Q: How does an antibody grip a site where exposed hydrophobic side chains lie among acidic residues and arginine-bearing loops? The target is a translation elongation factor EFTu-like domain-containing protein, and the binder is an Fv.

Target: MKEVEIGVVQDYFSRIGVAAIEITSGTLRVGDKVHFLGHTTDFTEEIKSMQIEHDEVDEAKAGDSVGIKVSDRVRANDKVFKVIEE

Starting design: VH: QVQLQQSGPRLVRPSQTLSLTCAISGDSISNRRASWSWIRQSPSRGLEWLGRTAYLFGWPDDYAVSVKSRITVNPDTSRNQFTLQLNSVTPEDTALYYCARVPRGPAGLPHAFDYWGQGTLVTVSS VL: QSALTQPASVSGSPGQSITISCTGTSSDVGGLYYLSWYQQHPDKAPKVLLYEVSKRPSGVSSRFSGSKSGNTASLTISGLQAEDQADYHCSSDTSSEGYVFGGGTKLTVL

The predicted pose of the binder on its target:
């Protein structure tokens, strides 16, 4: 499995199950898989939708802060990798 | 330098709404790399986190289970402040109330309350 | 019944080293990786001493150090001084919602 670091977790809002992610490099699109990795975090999530501000978007680039629904808790400063094969 | 300045009434009657304000200087409530919390302290329960809001995705919030049916934390961007509203108070809500910041992102003190207000002792009695 | 348990009090003499423990009592506190420590003098707001177990913010004396082993985090104060007499709190974020504090430890300097 090949991965590229594309961002960092800013926050997690447990009531709504949303990770706030700052994209630091590259491009992230709906349908991509992301790997969250930190001290208490190691799982992969398929991106089914993304939001910037309240608007659904299909693509996020470096400098964007995006909201993504996640199936498990993430924590501030967890790393986010885009899975690019396998 | 970041400073949090609290204000609000110090006496509230049972069944009324407790309302406190935290004014921010040296930072912005719209700082995408911070969240803004209310915490209270009593002799019987010690320090107790109550809730927070953050400038992300329409001001999401998280509230402690013990108060989530009665609490609201509201941002006010025009005055660079946020408020606590706690409805239907009882004498068990008597406590010293603090506001505090949690920074986020790689440059801060993540997962820690790095700046606190001066505290407001609120008494709930008839 | 807090997810973080501290002793109610500890004491020491000037010059000694003392340790205050904070034990996680549930999985909700994330293995204590994100535990912070606060010092609180009477009639003052808490002030952060340590974050992420052992990291010290700028301006905090190197006499304050932190560690963890298993489900217990420790704050160690070396070269104890009279002004160290205060309450000490541990805190962590939680898996459920928000943050939790330990019950606090009163340090008396003899």

A: It has to cover the nonpolar surface while accommodating the charges around it. All structures and outcomes here are computed predictions, untested by experiment. Numbering is sequential along each chain; binder residues are marked heavy or light, and the rest are the target's.

Q: What are heavy His111→Tyr and light Gly31→Asn likely to do to binding?

A: Likely enhance it, making this the incumbent, the design that further substitutions build on. In CDR-H3, tyrosine keeps histidine's packing and backbone hydrogen bond at Ala76, and also lies against Arg75. Light position 31 makes no lasting contact either way, though this round cannot separate the two substitutions.

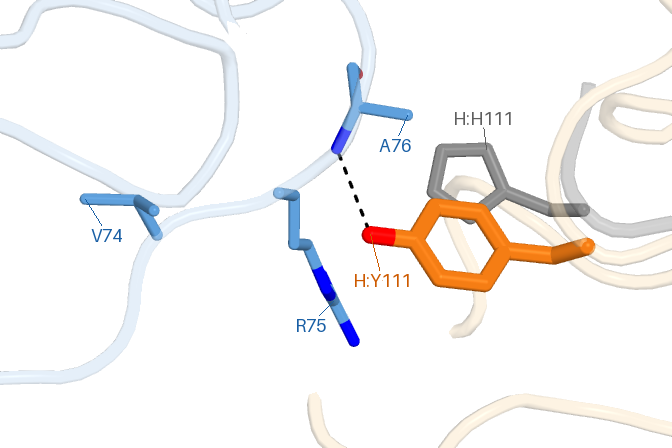
Heavy His111→Tyr beside Val74, Arg75 and Ala76, with the old side chain gray, the new orange and the target blue. Here and below, any dashes link polar atoms that lie close in one sampled model; the text goes by what most predictions agree on, which may be fewer bonds.

Q: Do heavy Ser35→Arg, light Glu52→Leu and light Ser96→Tyr raise, lower or preserve binding?

A: They lower predicted binding sharply. The original residues only graze Asp11, Asn77 and Ser14 respectively, and the variant has no reliable pose. Replacing serines with bulky residues may crowd the interface.

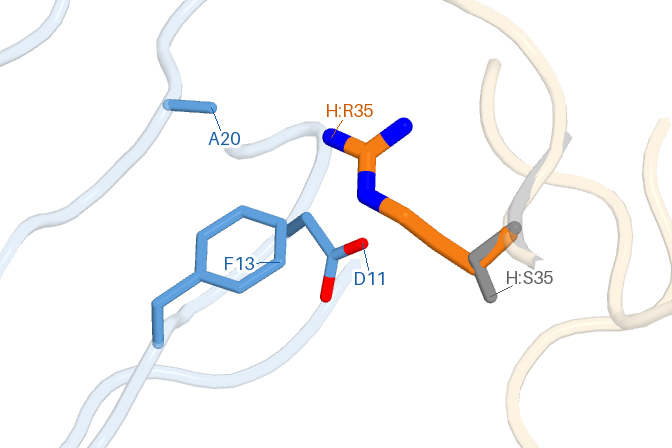
Heavy Ser35→Arg, laid onto the earlier pose, near Asp11, Phe13 and Ala20.

Q: How does heavy Asp61→Pro affect complex formation?

A: It is predicted to be disfavoured. This CDR-H2 position loses its salt bridge to Arg15, and neighbouring contacts shift: heavy Phe57 leaves Val18 and Gly67, and heavy Trp59 replaces heavy Pro60 against Phe13. A second consecutive proline may distort the loop.

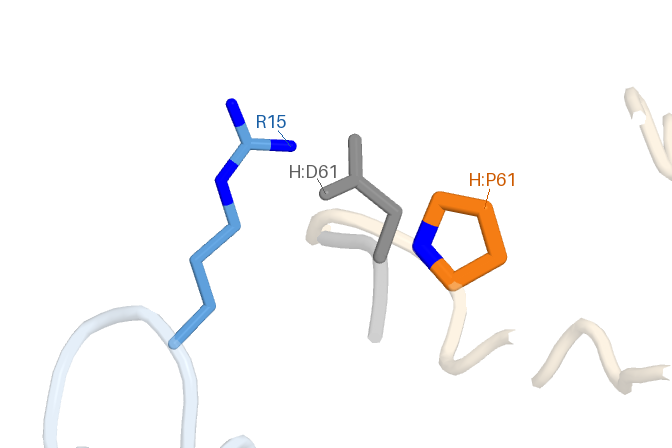
Heavy Asp61→Pro near Arg15.

Q: What's heavy Tyr111→Leu likely to do to binding?

A: Likely diminish it. The packing against Arg75 and Ala76 disappears, along with the hydrogen bond. Leucine is shorter and has no polar group to offer the target's backbone.

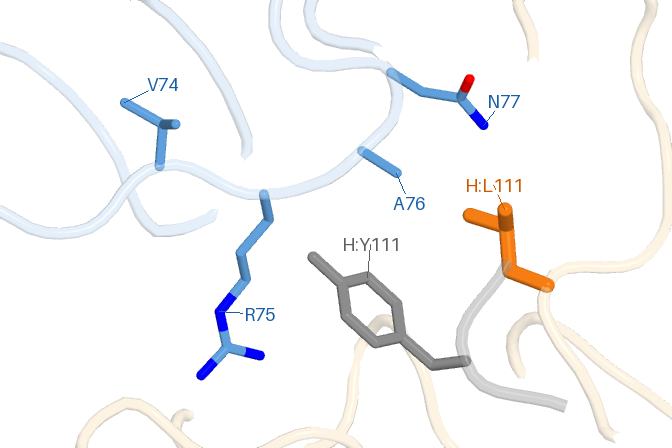
Heavy Tyr111→Leu near Arg75, Ala76 and Asn77.

Q: Does heavy Asp61→Lys raise, lower or preserve binding?

A: It raises predicted binding and joins the incumbent. The Arg15 salt bridge gives way to glancing contact with Phe13 and Arg15, while heavy Phe57 gains packing against Glu53. These contacts hardly explain the gain, but they suggest that proline's problem goes beyond the lost bridge.

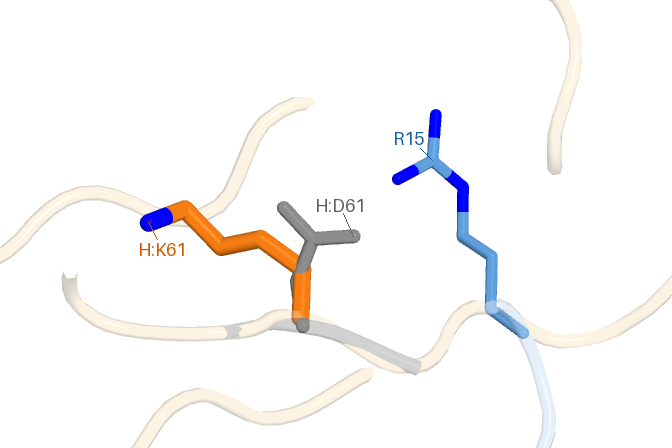
Heavy Asp61→Lys near Arg15.

Q: What happens to complex formation with heavy Pro110→Ile and Tyr111→His?

A: It is predicted to be disfavoured. Isoleucine, like proline, only skims Ala76 and Asn77. Histidine still meets Ala76 but loses the hydrogen bond and the Arg75 packing, a plausible cause that this pair doesn't isolate.

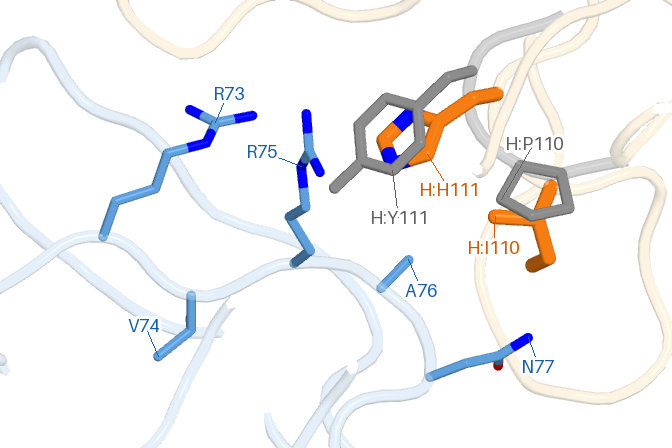
Heavy Tyr111→His and Pro110→Ile near Arg75, Ala76 and Asn77.

Q: What are heavy Lys61→Asp, heavy Tyr111→His and light Glu97→Asp likely to do?

A: They are expected to diminish binding. The Arg15 salt bridge returns, histidine here keeps tyrosine's contacts, and the shortened light-chain acid loses faint contact with Ser14 and Arg15. The contacts don't explain the decline; an extra salt bridge need not mean a better design.

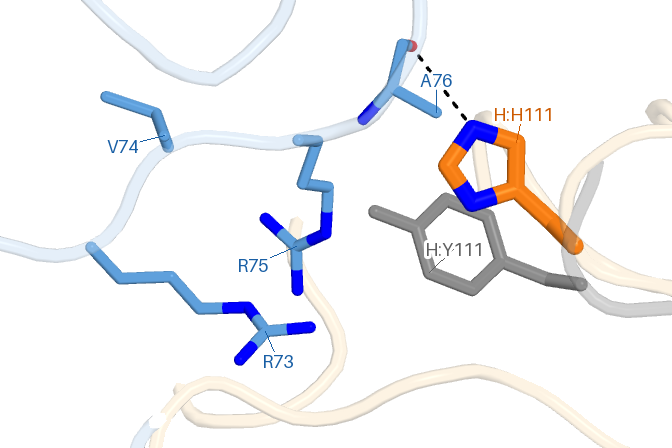
Heavy Tyr111→His near Arg73, Arg75 and Ala76.

Q: Does light Thr94→Ala raise, lower or preserve binding?

A: It roughly preserves predicted binding, and the incumbent keeps threonine. This CDR-L3 residue hydrogen-bonds to Arg73 through its own backbone, which alanine can also do. Elsewhere, heavy Arg32 loses its salt bridge to Glu53.

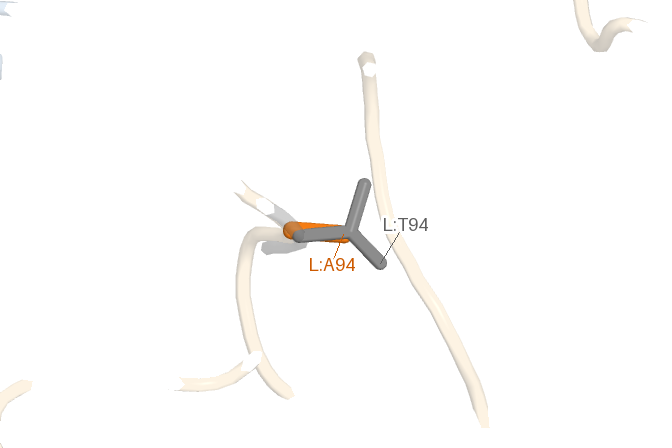
Light Thr94→Ala, with no target residue close enough to show.

Q: What's the prediction for complex formation with light Ser95→Arg?

A: It is predicted to be about unaffected, so the incumbent stands. Where serine brushes Arg73, arginine rests against it and forms a salt bridge with Asp72. The cost of stripping water from the charges may offset their attraction.

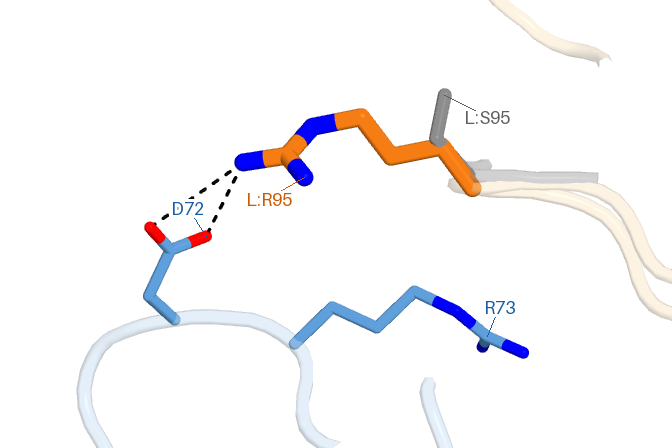
Light Ser95→Arg near Asp72 and Arg73.

Q: What are heavy Leu56→Val, heavy Pro60→Asn and light Ser95→Arg likely to do to binding?

A: Likely enhance it, and all three enter the incumbent. Valine keeps leucine's contacts with Phe13 and Ala20 and adds Gln10, while asparagine stays against Phe13 as proline does. Heavy Phe57 gains packing on Phe13 and Ala20. The arginine again pairs with Asp72, though close to the like charge of Arg75. Since it changes little alone, a better-seated CDR-H2 probably contributes.

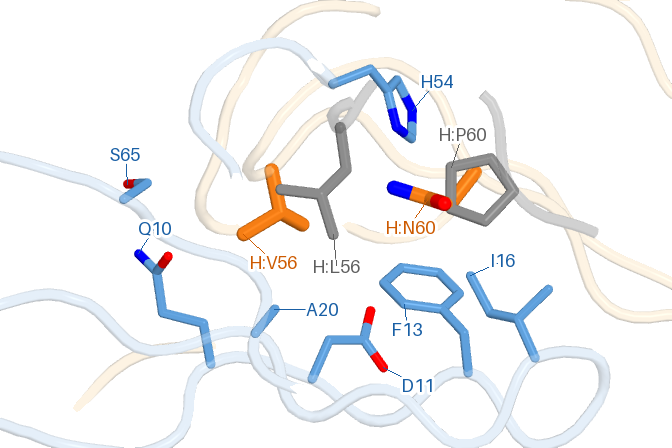
Heavy Leu56→Val and Pro60→Asn near Gln10, Phe13 and Ala20.

Q: Do heavy Tyr55→His, Asn60→Asp and Lys61→Thr raise, lower or preserve binding?

A: They lower predicted binding greatly. Histidine retains the hydrogen bond and packing with Glu53, and aspartate stays on Phe13 while adding a hydrogen bond to His54. However, the backbone hydrogen bond that heavy Lys61 now makes to Arg15 is lost, and heavy Val56 leaves Phe13. No single substitution can be blamed.

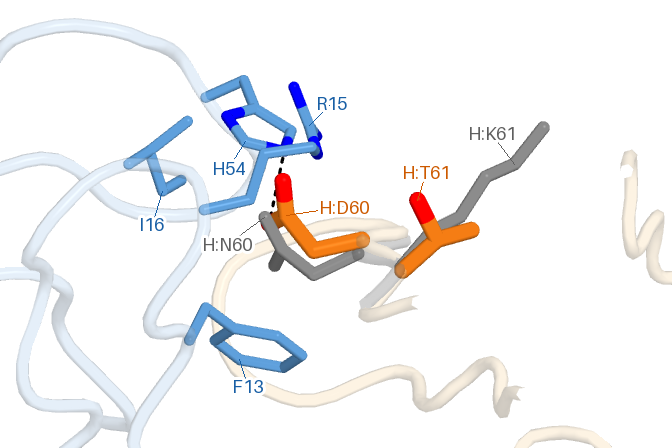
Heavy Asn60→Asp and Lys61→Thr near Phe13, Arg15 and His54.

Q: How does complex formation respond to heavy Arg104→Tyr?

A: It is predicted to change little, and arginine stays. This CDR-H3 position trades a salt bridge with Asp11 and a hydrogen bond to the Gln10 backbone for packing against Asp11 and Ala76. The ring's contact area may compensate for the lost polar bonds.

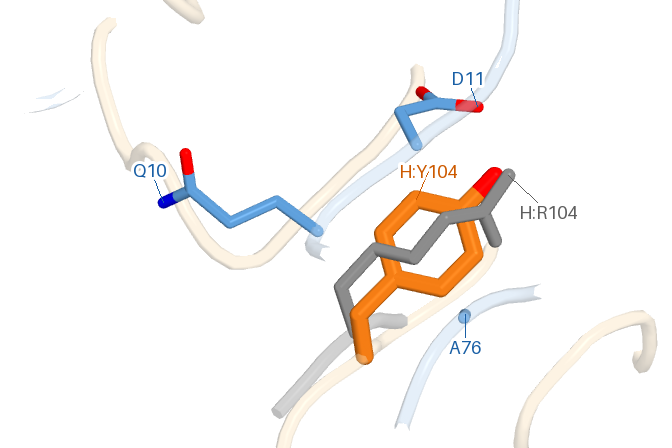
Heavy Arg104→Tyr near Gln10, Asp11 and Ala76.

Q: What's heavy Tyr111→Arg likely to do to binding?

A: Likely diminish it. Arginine keeps the packing and hydrogen bond at Ala76 but loses Arg75. A neutral ring probably lies against that positive side chain more comfortably than another positive charge does.

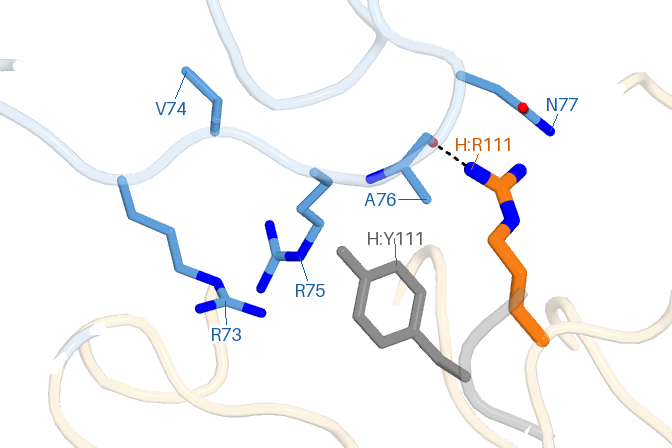
Heavy Tyr111→Arg near Arg73, Arg75 and Ala76.

Q: Do heavy Arg104→Leu, heavy Tyr111→Ile and light Tyr33→Asp raise, lower or preserve binding?

A: They lower predicted binding steeply. Leucine swaps arginine's polar bonds for packing against Asp11 and Ala76, and isoleucine keeps only a trace of contact with Ala76. In CDR-L1, aspartate still touches Thr40 but loses tyrosine's packing and hydrogen bond with His39. The losses may add up.

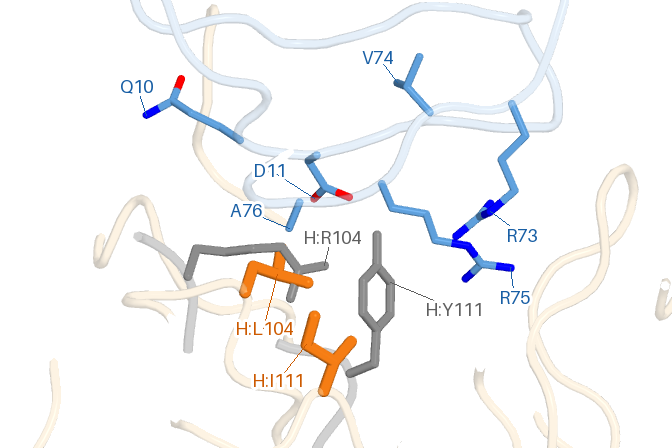
Heavy Arg104→Leu and Tyr111→Ile near Asp11, Arg75 and Ala76.

Q: What do heavy Tyr111→Trp and light Tyr33→Leu mean for complex formation?

A: It is predicted to be strongly disfavoured. Tryptophan holds Arg75 but loses Ala76, while leucine touches His39 but loses Thr40. Each gives up a tyrosine's hydrogen bond, suggesting that hydrophobic bulk alone is insufficient.

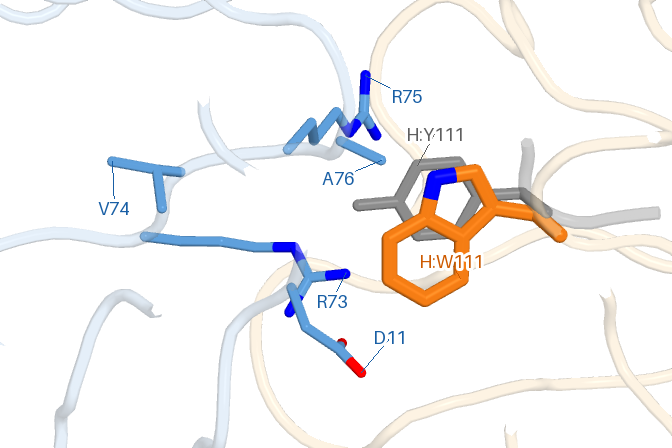
Heavy Tyr111→Trp near Asp11, Arg75 and Ala76.

Q: What are heavy Arg52→Thr, Tyr55→Arg and Asn60→Ile likely to do?

A: They are expected to diminish binding severely, and no dependable pose emerges. In the incumbent, heavy Arg52 pairs with Asp11, hydrogen-bonds to the Tyr12 backbone and joins heavy Asn60 against Phe13, while heavy Tyr55 holds Glu53. Replacing all three may unseat CDR-H2.

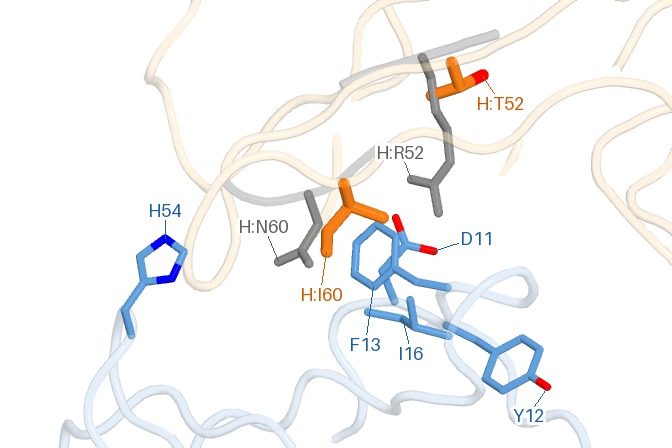
Heavy Asn60→Ile and Arg52→Thr near Asp11, Tyr12 and Phe13.

Q: Do heavy Arg32→Gly, heavy Gly105→Ser and light Tyr34→Phe raise, lower or preserve binding?

A: They lower predicted binding by a wide margin. Phenylalanine keeps the Arg75 packing, and serine, like glycine, only grazes Asn77. In CDR-H1, however, heavy position 32 loses its salt bridge to Glu53 and heavy Arg33 its bridge to Glu22; heavy Tyr55 also loses its hydrogen bond to Glu53. The new glycine may loosen that region, though its effect isn't isolated.

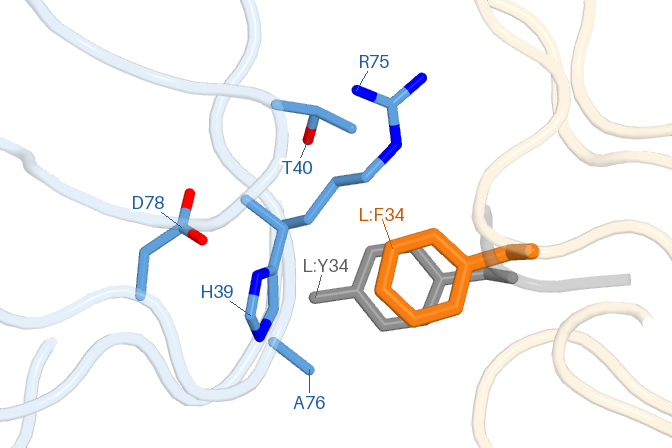
Light Tyr34→Phe near His39, Thr40 and Arg75.

Q: Which design comes out best overall?

A: The incumbent from round ten, predicted to be far better than the start. It carries heavy Leu56→Val, Pro60→Asn, Asp61→Lys and His111→Tyr, with light Gly31→Asn and Ser95→Arg.

Final design: VH: QVQLQQSGPRLVRPSQTLSLTCAISGDSISNRRASWSWIRQSPSRGLEWLGRTAYVFGWNKDYAVSVKSRITVNPDTSRNQFTLQLNSVTPEDTALYYCARVPRGPAGLPYAFDYWGQGTLVTVSS VL: QSALTQPASVSGSPGQSITISCTGTSSDVGNLYYLSWYQQHPDKAPKVLLYEVSKRPSGVSSRFSGSKSGNTASLTISGLQAEDQADYHCSSDTRSEGYVFGGGTKLTVL

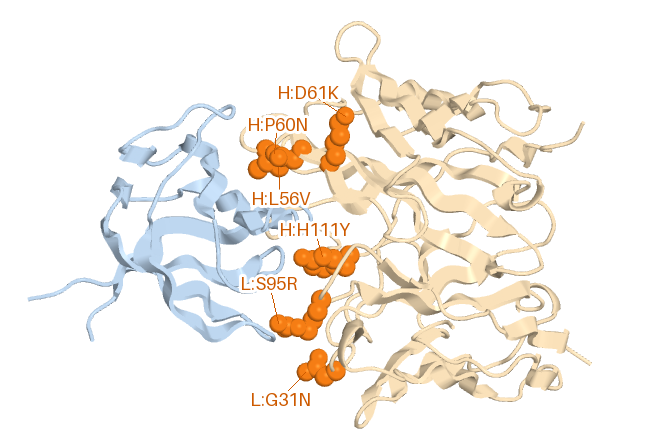
The whole final complex, with the target pale blue, the binder pale orange and the changed side chains as orange spheres.

Q: So what does this target want from a binder?

A: The predictions favour a CDR-H2 that covers the hydrophobic patch around Phe13 and Ala20 with compact heavy Val56 and aromatic heavy Phe57, supported by heavy Arg52 paired with Asp11. At heavy 61 they prefer lysine to aspartate or proline. At heavy 111 they favour tyrosine, which both lies against Arg75 and hydrogen-bonds to the Ala76 backbone.

Around that core, the favoured design meets Glu53 and Glu22 with heavy Arg32, Tyr55 and Arg33, His39 with light Tyr33, and Arg73 and Arg75 with light Asp93. Heavy 104 tolerates tyrosine, light 94 alanine, and light 95 either serine or arginine.

The predictions argue against leucine or arginine at heavy 111 and, less certainly because those substitutions come in groups, against enlarging heavy Ser35 or replacing heavy Arg32, heavy Arg52, heavy Tyr55 or light Tyr33. They also give no reason to trust an added salt bridge on its own.